Side-chain replacements in a minibinder against a DUF2004 domain

The target is a bacterial DUF2004 domain-containing protein.

Target sequence: MAKYGVILKLSYKGKAIEEADVPIIVDALDLEEVLRTLEEDREIQIELEDFASQNYGELEFDAWKPIKIFQFILTEDGDIDEDNEPNVVWEV

Starting binder sequence: SESLAEKILNEGVEELKEILGANEKMVREFKKLFDIFLRMLDVDDDDEEELEKLVKFFFFNMKRMLR

Co-folded model of the target and the binder:
């Protein structure tokens, strides 16, 4: 089990298209599970919809997509290693 | 003195300790995650509105990690 960071780009449309980048943390075995979790985890879906509604309610929420996925580096004790850059495993 | 990002994050972290029972070690780990994300997103240190949005999402992430 590894810890992944995901940057999602939210988009919504009206007269102008607006976008926002938001962070999601996912614990998963591999990248395939990360992508599946983003599509299937109900708590994540509800939060994305609530965030879009609260911040961009006059514009119609359109979509989200991952734009970068990285794996956090952990120390031997399982703590976050902030001295080493995370491994980018997927990027648009 | 602390940065704007640190101030906004610390306000949310105190709420997490009271509501979710996060201990000091968990708080330190969450701050590391937040710092890493700020670097990955290349967020402007002075953009208070953007920082507040990111901290709200980190609150959601921290709740998920504590359950």
């Amino acid at each position: 089990m590894a810890k992944y960071g995901v940057i999602l780009k939210l988009s919504y449309k009206g007269k102008a298209i607006e976008e926002a980048d938001v962070p999601i943390i996912v614990d998963a075995l591999d990248l395939e599970e990360v992508l599946r979790t983003l599509e299937e985890d109900r708590e994540i879906q509800i939060e994305l919809e609530d965030f879009a509604s609260q911040n961009y309610g006059e514009l119609e929420f359109d979509a989200w997509k991952p734009i970068k996925i990285f794996q956090f580096i952990l120390t031997e004790d399982g703590d976050i290693d902030e001295d080493n850059e995370p491994n980018v495993v997927w990027e648009v | 003195s602390e940065s704007l990002a640190e101030k906004i994050l610390n306000e949310g972290v105190e709420e997490l300790k009271e509501i979710l029972g996060a201990n000091e070690k968990m708080v330190r780990e969450f701050k590391k995650l937040f710092d890493i994300f700020l670097r990955m997103l290349d967020v402007d240190d002075d953009d208070e509105e953007e920082l507040e949005k990111l901290v709200k999402f980190f609150f959601f992430n921290m709740k998920r990690m504590l359950r």

Every structure and outcome described here is a computational prediction, not a laboratory measurement.

The first mutant combines F37H and F57H, and its predicted binding strength is far lower than that of the starting binder, which remains the working design. Originally, F37 in helix 2 rests on target G5, P23, I25, F70 and F72, and F57 in helix 3 on target V22, P23, I24, E47, L48 and F51. The mutant cannot be placed reliably, suggesting that polar histidine suits one or both of these largely nonpolar sites poorly.

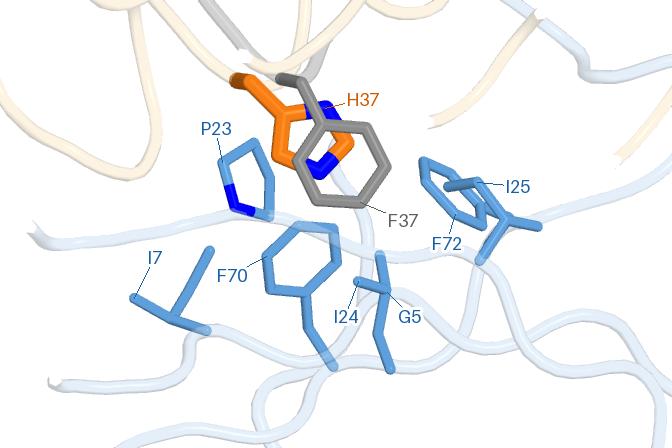
F37H near target P23, I25, F70 and F72, with the old side chain gray, the new one orange and target residues blue. Each close-up shows one of several predicted models, with close polar atoms joined by dashes; a bond that most other predictions lack is treated as absent in the text.

Bearing D35R, the binder is predicted to bind about as strongly as the working design. In helix 2, D35 lies near the like-charged target E82, whereas arginine forms a salt bridge with it. Solvent may screen this pairing enough to make it unimportant, and D35 stays.

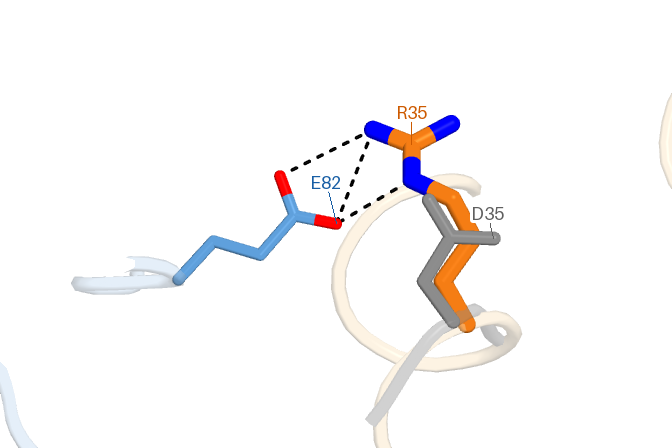
D35R beside target E82.

Versus the working design, the F58Q/R64F mutant is predicted to be the weaker binder. Both side chains at 58 only graze target P23. Phenylalanine at 64 preserves packing on target I44 but forfeits arginine's salt bridges to D41 and E43, a plausible cost beside this acidic helix. Neither replacement is kept.

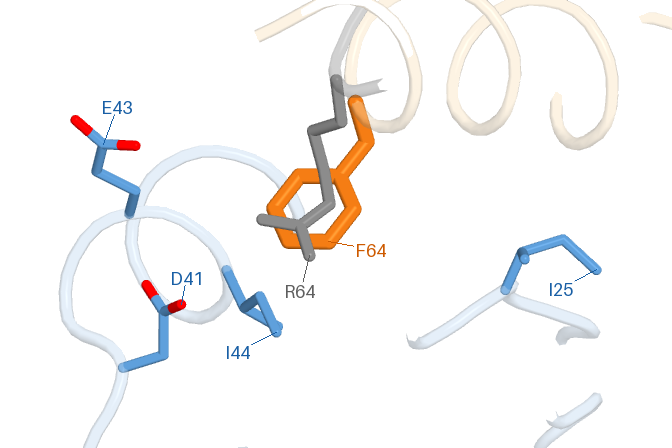
R64F with target D41, E43 and I44.

The computed outcome for R39A is essentially flat. Alanine removes a salt bridge from helix 2 to target E85 and makes no lasting contact itself. The bridge appears dispensable, but the working design retains R39.

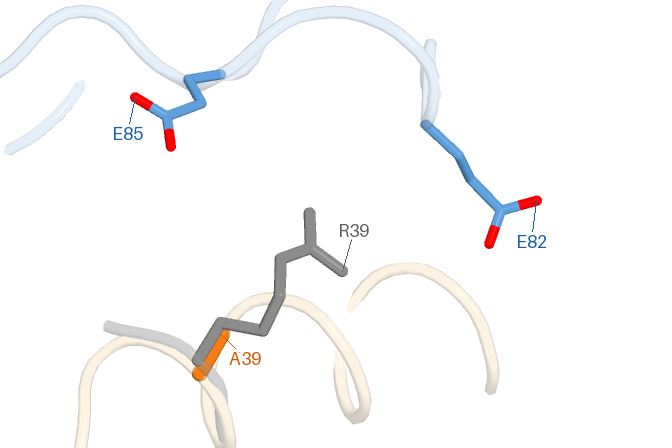
R39A near target E82 and E85.

For K32F/I36N/R64N, the prediction is greatly weakened binding. F32 reaches target F72 but loses lysine's hydrogen bond to the I80 backbone. N36 keeps contact with target P86 while leaving F72, and N64 trades the salt bridges for a hydrogen bond to target E47. Any of these losses could contribute, and the mutant is discarded.

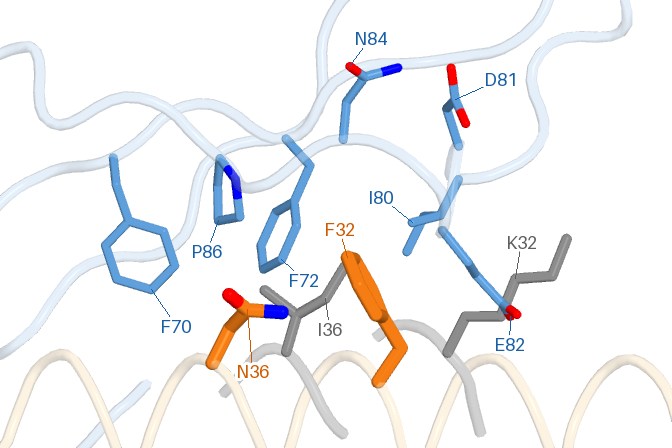
K32F and I36N with target F72, I80, E82 and P86.

Predicted binding strength for F57A is lower than for the working design. Alanine still touches target P23 and F51 but cannot reach V22, I24, E47 or L48. The lost packing probably explains the decline in this background, and F57 stays.

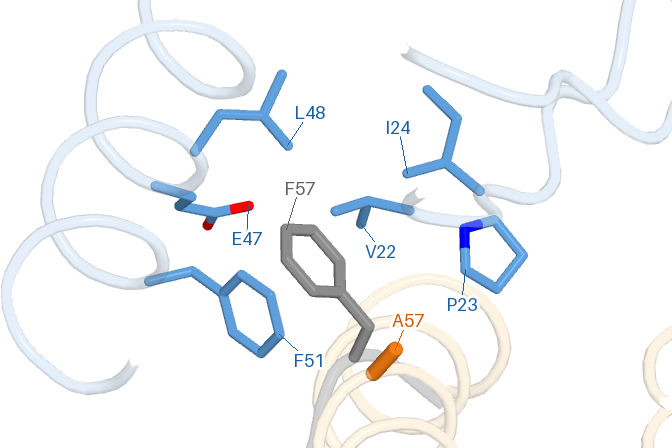
F57A among target V22, P23, I24, L48 and F51.

Bearing E29A and R39K, the binder is expected to bind less strongly, so both are dropped. A29 touches target E82 instead of packing on D79 and hydrogen-bonding to the I80 backbone, and binder K25 and K32 also lose their hold on D79 and I80. K39 scarcely reaches target E85. Since R39A was tolerated, the loss of E29 is the likelier cause, despite its like charge with D79.

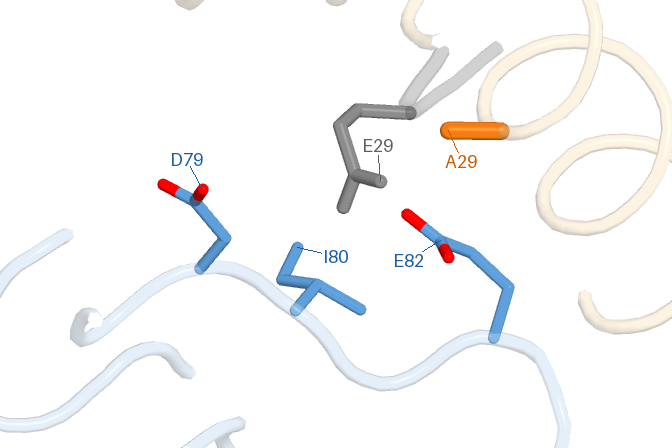
E29A beside target D79, I80 and E82.

Versus the working design, K53V is modelled as an equally good binder and is not adopted. Valine in helix 3 maintains packing on target F51 while giving up contact with N55 and a hydrogen bond to Y56, which seem to add little.

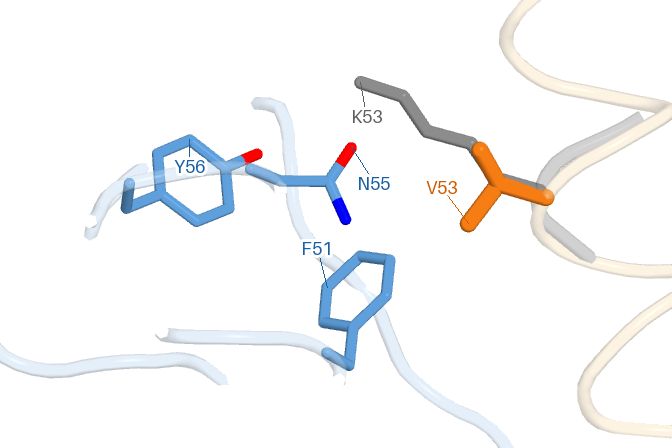
K53V with target F51, N55 and Y56.

The computed outcome for F37D is strongly negative, and F37 is retained. Phenylalanine's packing across the target's strands and F72 gives way to a complex with no dependable arrangement. This single replacement shows the sensitivity of position 37, where burying a carboxylate against nonpolar residues would presumably be costly.

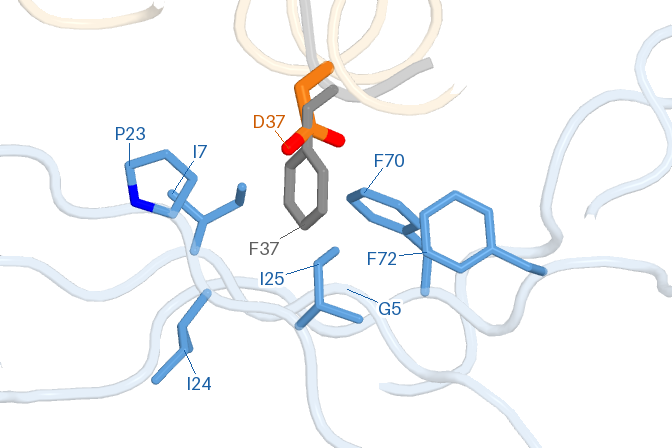
F37D with target G5, P23, I25, F70 and F72.

For F37Y/F57L, the prediction is greatly weakened binding. Neither phenylalanine's contacts can be traced to its successor, because the binder finds no reliable placement. Alanine at 57 still allowed one, so suspicion falls on tyrosine, whose hydroxyl may not fit beside target G5. The pair is set aside.

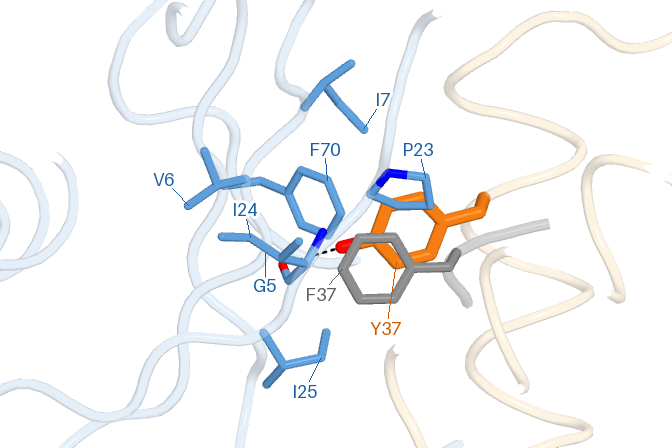
F37Y near target G5, V6, I7 and F70.

Predicted binding strength for L54A/M65L is far lower than for the working design, which stands. In helix 3, A54 loses leucine's contact with target P23, while L65 packs on target I25 as methionine did. Binder F57 also leaves target I24 and L48, suggesting that L54 helps seat this helix.

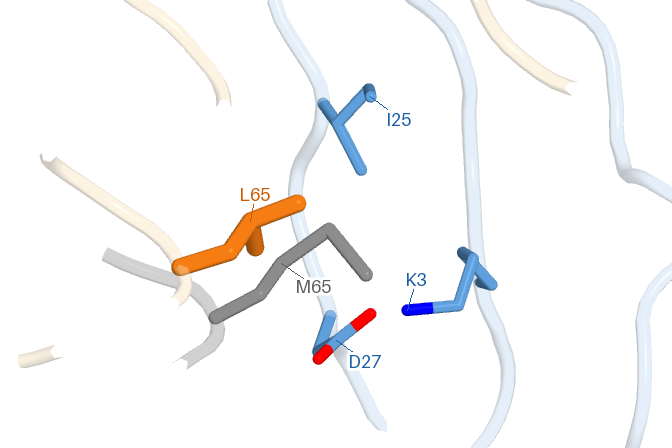
M65L near target K3, I25 and D27.

Bearing M40F and F57K, the binder is predicted to bind less strongly, and neither is kept. F40 extends methionine's contact with target F70 to P86 and V88. K57 hydrogen-bonds to the target D21 backbone and retains P23 and F51, but loses phenylalanine's wider packing, which may outweigh those additions.

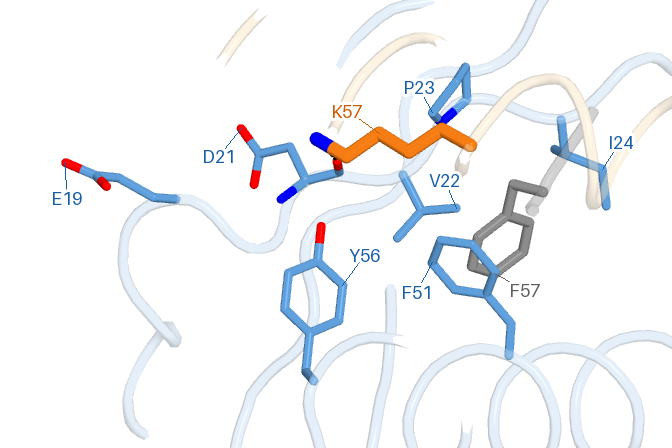
F57K with target D21, P23 and F51.

Versus the working design, M40Q/F57A/F60G is predicted to be the stronger binder, and it takes over that role. Q40, in helix 2, keeps contact with target F70 and adds P86 and hydrogen bonds to K68. A57 retains only target P23 and F51, while G60 gives up packing on target E43 and I44 and just brushes E47. F57A alone was unfavorable, so its partners evidently compensate. New polar contacts or a closer approach of helix 3 could be responsible, but the effects cannot be separated.

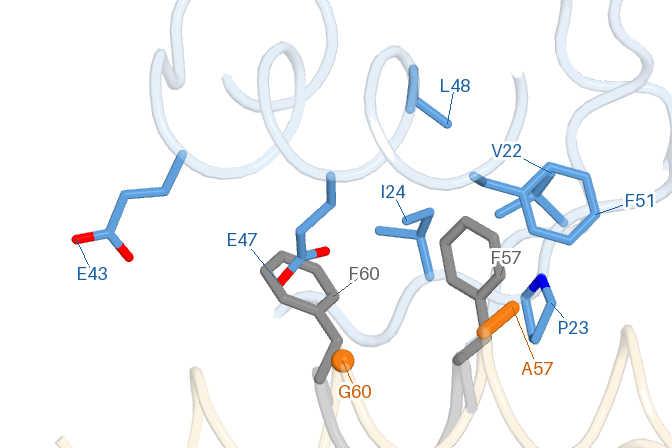
F57A and F60G with target P23, E43, E47 and F51.

The computed outcome for L33A/Q40A/E50K is about flat, leaving the working design unchanged. A33 keeps target F72 but loses I25 and I80, and A40 loses the hydrogen bonds to target K68. K50 forms a salt bridge with target E19, which glutamate hardly touched. Either gains offset losses, or the bonds made by Q40 matter less than they appear to.

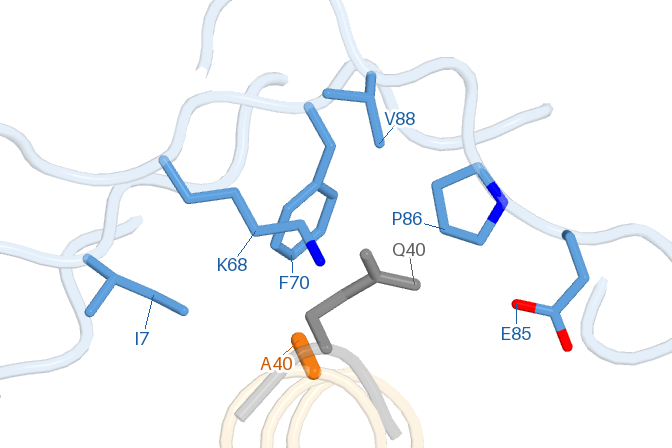
Q40A near target I7, K68 and F70.

For L41M/M65L, the prediction is improved binding, and both enter the working design. Flexible M41 in helix 2 keeps leucine's contacts with target I7 and D21 and also reaches P23, as does binder L54. Position 65 still packs on target I25. Better coverage of P23 may explain the gain, although neither replacement is tested alone. The result also points to L54A as the liability in the earlier pairing with M65L.

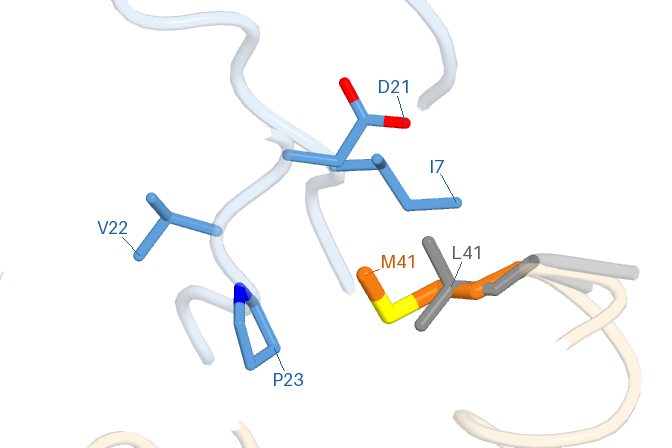
L41M with target I7, D21 and P23.

Predicted binding strength for I36L/L54R is far lower than for the working design, and both are rejected. L36 keeps target F72 and P86 and adds E82. R54 exchanges packing on target P23 for a salt bridge to D21, close to the like-charged K9. The binder shifts, and its K25 and E29 leave target D79. This again suggests a need for leucine's packing at 54, though I36L may contribute.

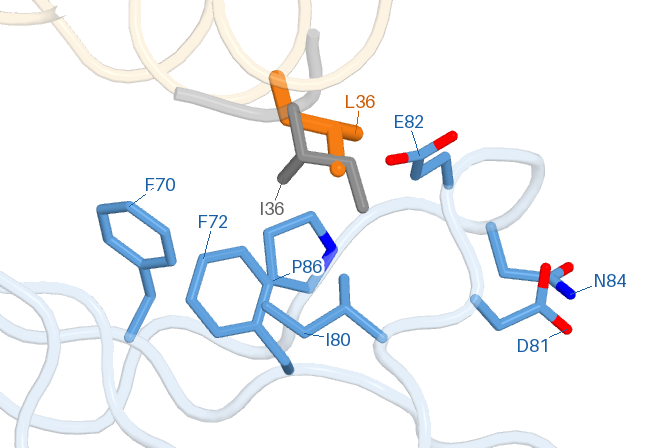
I36L with target F72, E82 and P86.

Bearing K32R and L33M, the binder is expected to bind with little change in strength, so neither is adopted. R32 preserves lysine's hydrogen bond to the target I80 backbone and adds a salt bridge to E82. M33 retains target F72 and I80 and reaches K3 and I25. Both preserve the original chemistry, and the extra contacts bring no evident benefit.

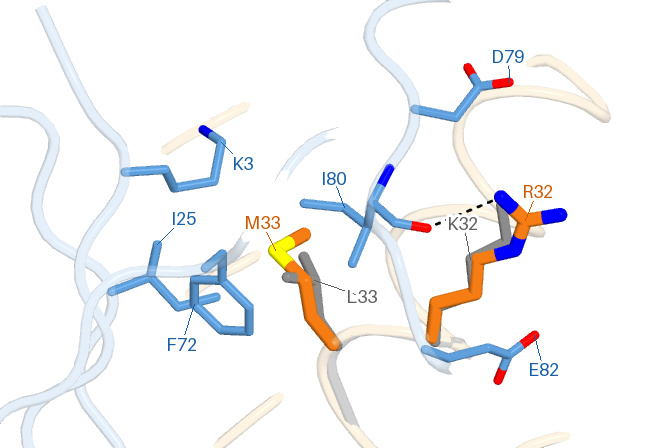
K32R and L33M with target I25, F72, I80 and E82.

Versus the working design, F58L is predicted to be a much stronger binder, and it is carried forward. Phenylalanine in helix 3 lay against target I25, whereas leucine packs on P23, which binder L54 now leaves. Binder K53 gains a hydrogen bond to the target E19 backbone, and binder N61 one to target E47. The gain belongs to this replacement alone, perhaps because the smaller side chain lets the helix settle more favorably.

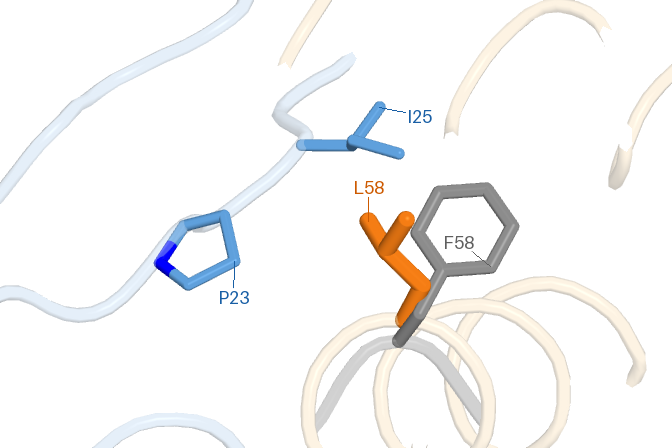
F58L beside target P23 and I25.

This mutant is the best design overall. It carries M40Q, L41M, F57A, F58L, F60G and M65L, has a confidently modelled interface, and is predicted to bind far more strongly than the starting binder.

Final binder sequence: SESLAEKILNEGVEELKEILGANEKMVREFKKLFDIFLRQMDVDDDDEEELEKLVKALFGNMKRLLR

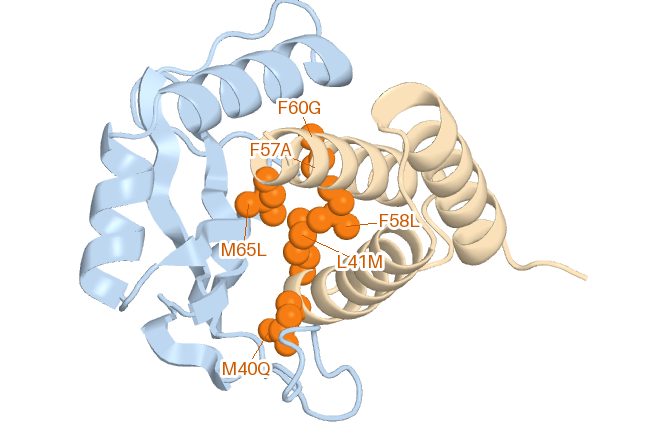
The final complex, with the target pale blue, the binder pale orange and side chains that differ from the start as orange spheres.

The predictions favor nonpolar coverage of target P23, I25, F70 and F72. On the binder, this means phenylalanine at 37, supported by I36 and aliphatic side chains at 33, 41 and 65, with leucine at 58 the clearest single improvement. Leucine is also best retained at 54, although its final contacts do not explain why. Small residues at 57 and 60 are favored in combination with Q40, whereas shrinking 57 alone is not.

Around this core, the favored designs keep E29 and K32 hydrogen-bonded to the target I80 backbone, N61 bonded to the backbone of target P23 and I25, and R64 against the acidic helix bearing target E43 and E47. Charges at binder positions 35, 39 and 53 appear to matter little. The predictions argue against polar or charged side chains at 37, and against trading nonpolar packing or backbone hydrogen bonds for peripheral salt bridges.